A leucine set between a proline and a glycine in a loop is the landmark of this site on Fe(2+) transport protein A from Escherichia coli O157:H7. Around it, strands and loops mix nonpolar side chains with charged ones.

Target sequence: MQYTPDTAWKITGFSREISPAYRQKLLSLGMLPGSSFNVVRVAPLGDPIHIETRRVSLVLRKKDLALLEVEAVSC

Starting design, a 92-residue minibinder: SIDWRRIKRELRRRLRDVAHDEEKAKELGEEVAERMLKKQIGDSNINLAVGVKPEKLKNGKVRIRFQGLILSKLTRKLLLEFYFSIEIPLPQ

The predicted pose of the binder on its target:
């Protein structure tokens, strides 16, 4: 997945490789299937990535985002 | 408030023995940089991550580039965006 600034994404699931502890952390932050996030900023080397939901702003690495199954939100 | 010289010094010390291994240098660099920044800032209401990219140079050194973003959990705003690099010589 190529995340670029000002794009929106819907979470459809979690990778099977995600640890239960990390999945619970993401769930507690509102990062669950059916929710969406926007990409606010991507650092020039491609890591880290600033994303935002209605409730929280997070900075994640590409390897962390790869644990999410996502689809682009189109108009 | 952030002591960048101390962070760079510790990163050089910690990464010296793994700089030859790109994946290990990236992982340890991320861990050490994030831990030191969290400790120096001392505020549990921040979210931060550091991206690390090692690059072997032709002169027998490794340049390790660090980029990071620090956000406030309370205001949801970007507090700091930073970039720096260190160079570590490899054994011959």
């Amino acid at each position: 997945m190529q995340y670029t600034p000002d794009t929106a994404w819907k979470i459809t699931g979690f990778s099977r490789e995600i640890s239960p502890a990390y999945r619970q952390k993401l769930l507690s932050l509102g990062m669950l299937p059916g929710s969406s996030f926007n990409v606010v900023r991507v650092a020039p080397l491609g890591d880290p990535i600033h994303i935002e939901t209605r409730r929280v702003s997070l900075v994640l690495r590409k390897k962390d985002l790869a644990l999410l199954e996502v689809e682009a939100v189109s108009c | 408030s952030i002591d960048w010289r101390r962070i760079k010094r510790e990163l050089r010390r910690r990464l010296r023995d793994v700089a030859h291994d790109e994946e290990k240098a990236k992982e340890l660099g991320e861990e050490v940089a994030e831990r030191m920044l969290k400790k120096q800032i001392g505020d549990s209401n921040i979210n931060l991550a550091v991206g690390v990219k090692p690059e072997k140079l032709k002169n027998g050194k490794v340049r390790i580039r660090f980029q990071g973003l620090i956000l406030s959990k309370l205001t949801r705003k970007l507090l700091l965006e930073f970039y720096f690099s260190i160079e570590i010589p490899l054994p011959q």

All structures and outcomes were computed rather than measured, with shifts in binding reflecting how a prediction rated each variant's interface.

In the starting model, the binder's strands lay against the target's L45 loop and its S57–V59 strand. The binder's second helix formed salt bridges with target D47, R61 and K63, while binder R76 reached from a loop to target E52–V56. Each trial modified the best design so far, called the baseline.

## Trial 1: A49L+Q67A+L71A

A49L+Q67A+L71A, in the binder's first and second strands, left predicted binding about the same and was not kept. Leucine at 49 retained target P48 and V59 and extended to L60 and R61. Alanine at 67 still touched target L45 but could not hydrogen-bond to its backbone, and alanine at 71 only grazed target H50, S57 and V59. Gains may have offset losses, though the separate effects were not resolved.

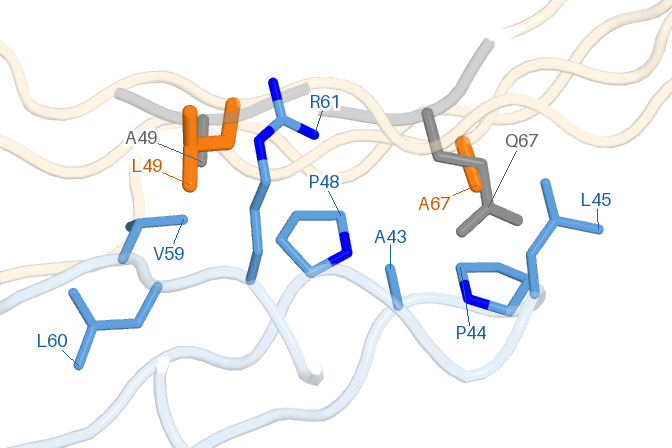
Q67A and A49L near target L45, P48, V59 and R61, with old side chains gray, new ones orange and target residues blue. These views use one predicted model apiece and draw its polar contacts as dashes; the discussion ignores those that don't recur across predictions.

## Trial 2: E30Q+A49F+L71T

The calculation strongly disfavored E30Q+A49F+L71T. In the baseline, helix residue E30 paired with target R61 and K63, while A49 and L71 both rested on target V59. The variant had no reliable placement, so its contacts could not be read. Lost charge, crowding by phenylalanine and reduced nonpolar contact from threonine were all plausible causes.

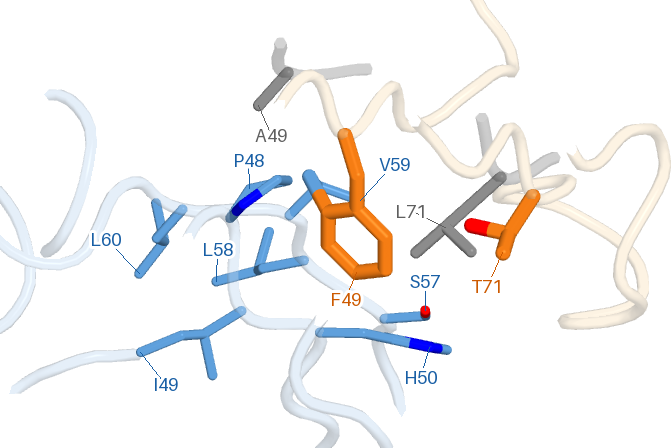
A49F and L71T with target P48, H50 and S57–L60.

## Trial 3: V50Y

V50Y, in the first strand, was predicted to weaken binding greatly. The valine had only brushed target R61, yet with tyrosine the binder could not be positioned with confidence. So faint a contact did not explain the loss. The large ring may have disturbed the binder's own packing or its approach to the target.

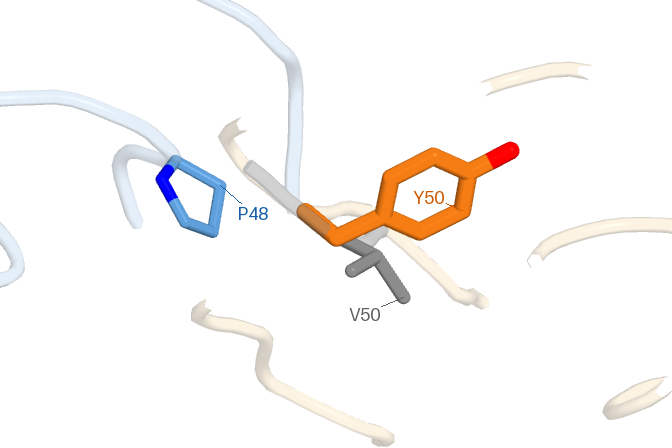
V50Y with target P48.

## Trial 4: A49Q+V50E+L71Q

A49Q+V50E+L71Q was heavily disfavored, and the starting design remained the baseline. Polar side chains replaced nonpolar strand residues, including those covering target P48, L58 and V59, and no dependable complex emerged. Burying polar groups without partners is costly, which may account for the result, but no single change could be blamed.

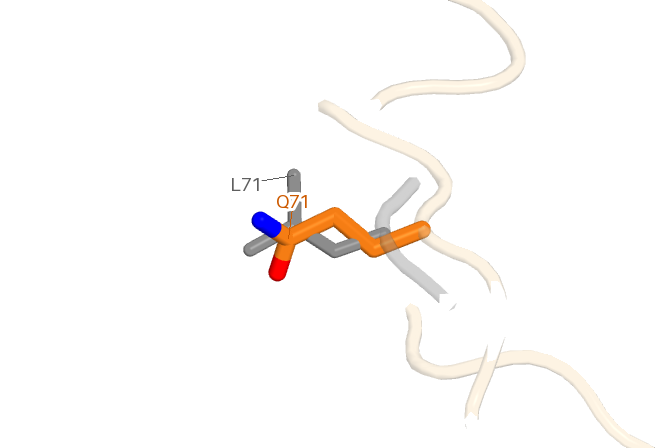
L71Q, with the old binder laid onto the new pose and no target residue close enough to draw.

## Trial 5: Q67M

Q67M, in the second strand, was predicted to weaken binding and was dropped. Glutamine had lain along target A43, P44 and L45 and hydrogen-bonded to the L45 backbone. Methionine touched target L45 and D47 without that bond, and new packing by other binder residues on target A43 and P44 did not compensate. This loop appeared poorly suited to a long side chain that offered its backbone no polar partner.

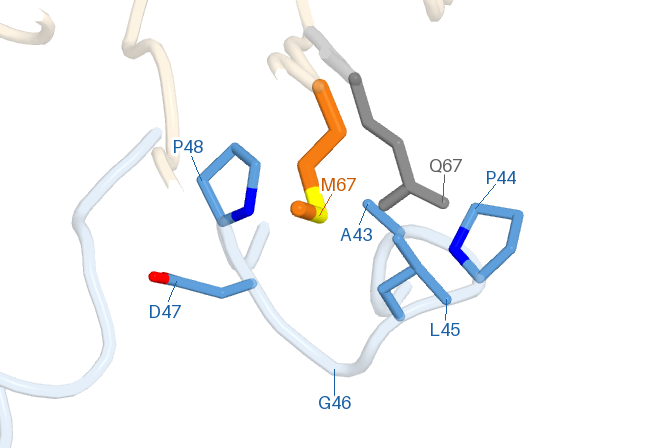
Q67M beside target residues A43–P48.

## Trial 6: K26N+E30Y+L71H

The calculation also disfavored K26N+E30Y+L71H. On the second helix, position 26 traded a salt bridge with target D47 for a hydrogen bond to K63. Tyrosine at 30 still lay against target R61 but lost the bridges to R61 and K63. Binder E27 took those over, while binder E34 lost its own to R61. Histidine at 71 hydrogen-bonded to target S57 but left L58. The new polar contacts apparently did not repay what was lost.

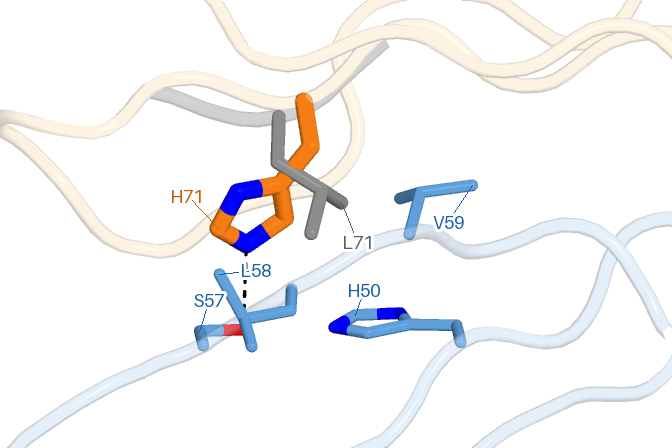
L71H with target H50, S57, L58 and V59.

## Trial 7: N47V

Predicted binding was essentially unchanged by N47V, so the baseline stood. In the first strand, asparagine had touched target L58 and hydrogen-bonded to the V59 backbone. Valine made nonpolar contact with both, and a backbone hydrogen bond appeared between binder V50 and target R61, suggesting a roughly even exchange.

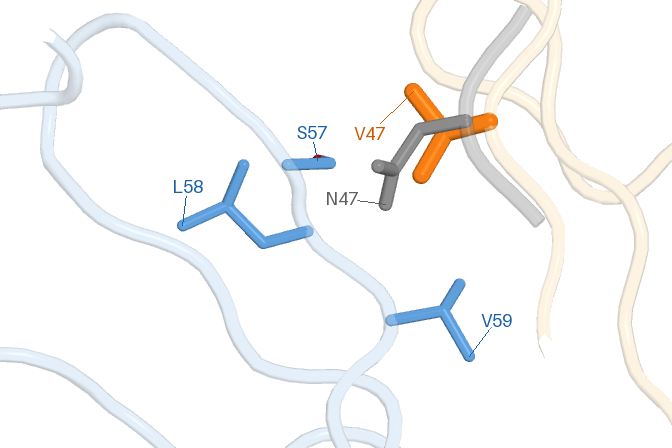
N47V beside target S57, L58 and V59.

## Trial 8: E81D

E81D, in the third strand, was slightly favored and became the baseline. Glutamate had formed a salt bridge with target R41, whereas the shorter aspartate made no lasting contact with the target. The contacts did not explain the gain, but the bridge seemed dispensable.

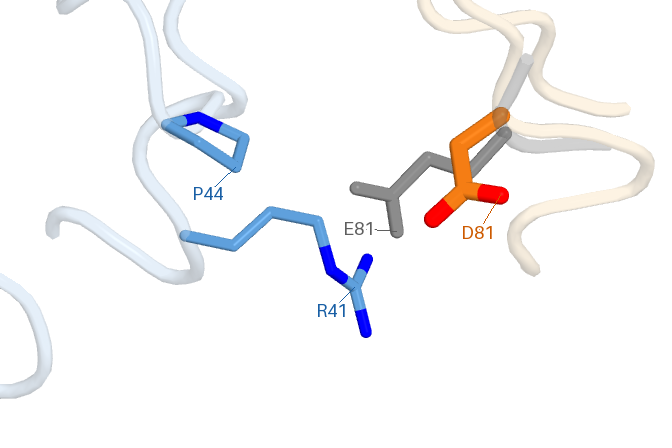
E81D with target R41 and P44.

## Trial 9: Q67S

Q67S was predicted to strengthen binding and was carried forward. Serine kept contact with target P44 and L45, preserved the hydrogen bond to the L45 backbone and added another to the D47 backbone. Nearby, binder L69 gained packing against target A43, I49 and H50.

A short polar side chain probably let the loop settle closer while satisfying its backbone. That reading fits the loss with methionine, which is long and nonpolar, and the neutral combination containing alanine, which is small but cannot make these bonds.

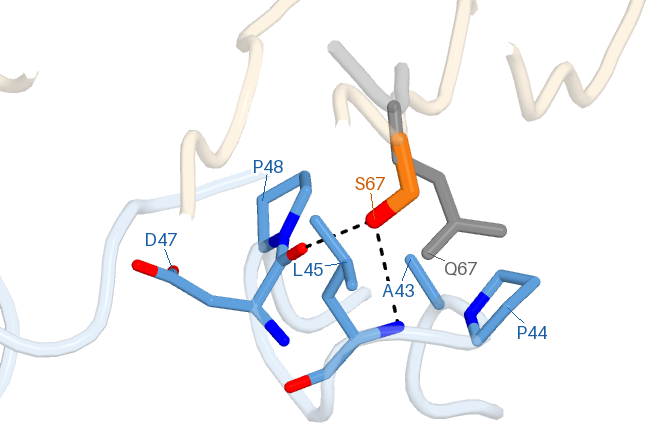
Q67S with target P44, L45, D47 and P48.

## Trial 10: E34K+A49L+R76K

A large loss of binding was predicted for E34K+A49L+R76K, and the variant's position on the target was uncertain. Lysine at 34 put a positive charge where glutamate had paired with target R61. Lysine at 76 kept its charge but lacked the branched head of arginine, which had bridged to target E52 and bonded to the backbone of T53, R54 and V56. Either could have mattered, as could A49L, which had been tolerated only alongside different changes.

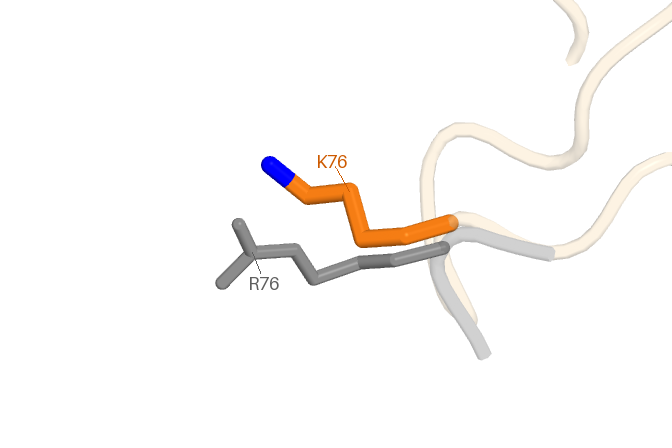
R76K, with the old binder overlaid on the new pose and no target residue within drawing range.

## Trial 11: K53E

The calculation slightly favored K53E, in the first strand, and it joined the baseline. Both side chains lay against target L45. Elsewhere, binder N47 gained a hydrogen bond to the target S57 backbone, while binder K26, S67 and R76 lost contacts with target D47, P44 and R54, respectively. These shifts gave no clear reason for the improvement.

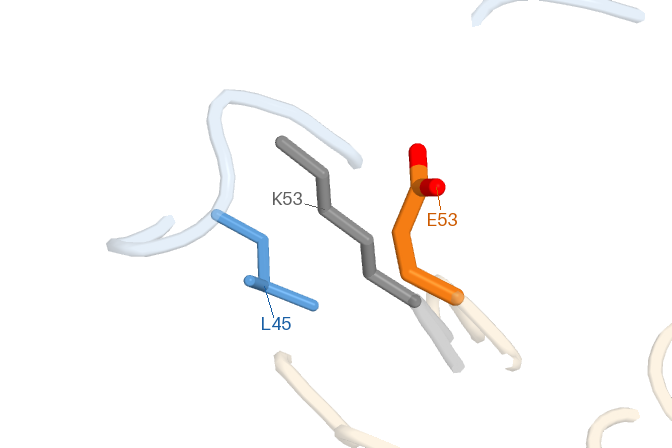
K53E next to target L45.

## Trial 12: S44K

S44K, in a binder loop, made no appreciable difference to predicted binding and was set aside. Neither serine nor lysine engaged the target consistently. Binder N47 and R76 picked up contacts and binder E53 moved off target L45, with no evident net effect.

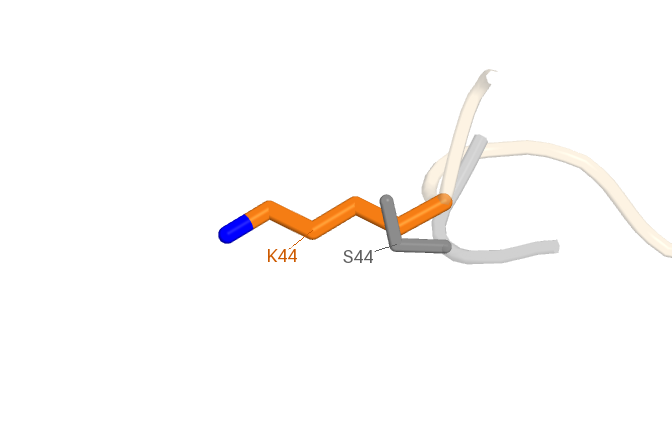
S44K, with no target residue near enough to show.

## Trial 13: K38E+S44K+D81E

K38E+S44K+D81E was predicted to strengthen binding and became the baseline. Position 38, on the second helix, and position 44 had no persistent target contact before or after. The restored glutamate at 81 lay against target P44 instead of pairing with R41. Binder S67 regained target P44, binder N47 shifted its hydrogen bond from the target's S57 backbone to that of V59, and binder E30 came near the like-charged target D47.

S44K alone had been neutral, and D81E reversed a slight gain. An indirect effect of K38E or of the combination was therefore possible, but nothing isolated it.

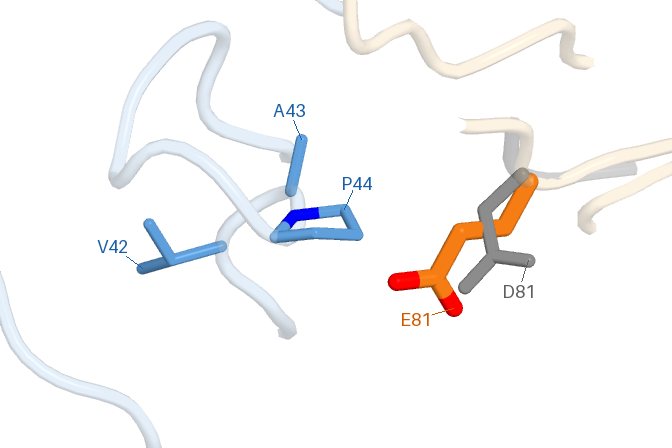
D81E with target V42, A43 and P44.

## Trial 14: A49L+S67A+L69W

A49L+S67A+L69W was strongly disfavored and gave no trustworthy bound arrangement. In the second strand, L69 had nestled among target R41, A43, P48, I49, H50 and V59. Tryptophan there, with a larger residue at 49, may have overfilled the space, while alanine at 67 removed the hydroxyl that had bonded to the target loop.

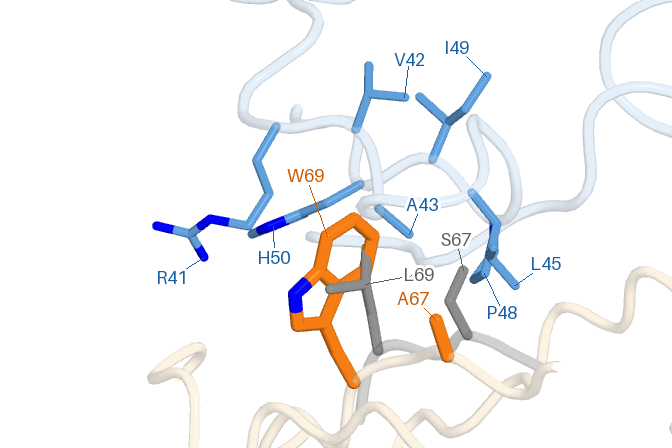
L69W and S67A with target R41, A43, L45, P48 and H50.

## The resulting design

The best design came from trial 13 and was predicted to bind far better than the start. It carried K38E+S44K+K53E+Q67S, with position 81 back at glutamate.

Final sequence: SIDWRRIKRELRRRLRDVAHDEEKAKELGEEVAERMLEKQIGDKNINLAVGVEPEKLKNGKVRIRFSGLILSKLTRKLLLEFYFSIEIPLPQ

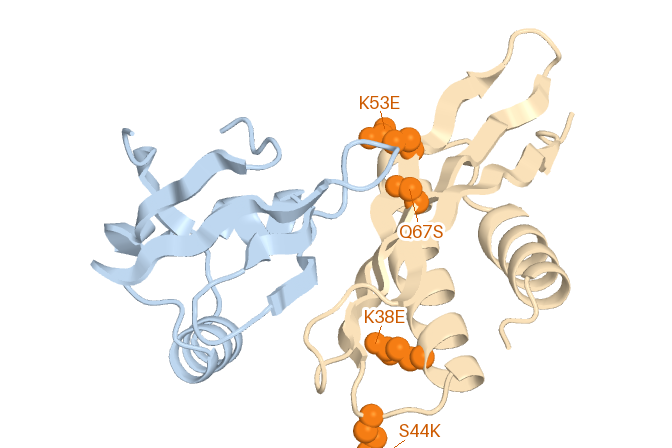
The whole final complex, with the target pale blue, the binder pale orange and side chains that differ from the start as orange spheres.

## What this target wants

The predictions favored a small hydrogen-bonding side chain at binder position 67, facing the backbone of target L45 and D47. Serine there gave the clearest gain from a single change. Beside it, the favored designs kept a modestly sized nonpolar patch of A49, L69 and L71 over target P48, H50 and V59. They also kept acidic E30 and E34 at target R61, with E30 reaching K63, and R76 against the target's R54–V56 loop. These patch and charged residues were changed only in combinations, so their individual needs remained inferences.

Binder E53, R65 and Y83 supplied further packing around target L45. Binder position 47 accepted asparagine or valine, and position 81 needed no salt bridge. The calculation argued against methionine at 67 and tyrosine at 50, and against combinations that put aromatic or polar side chains into the nonpolar patch or removed the acids facing target R61.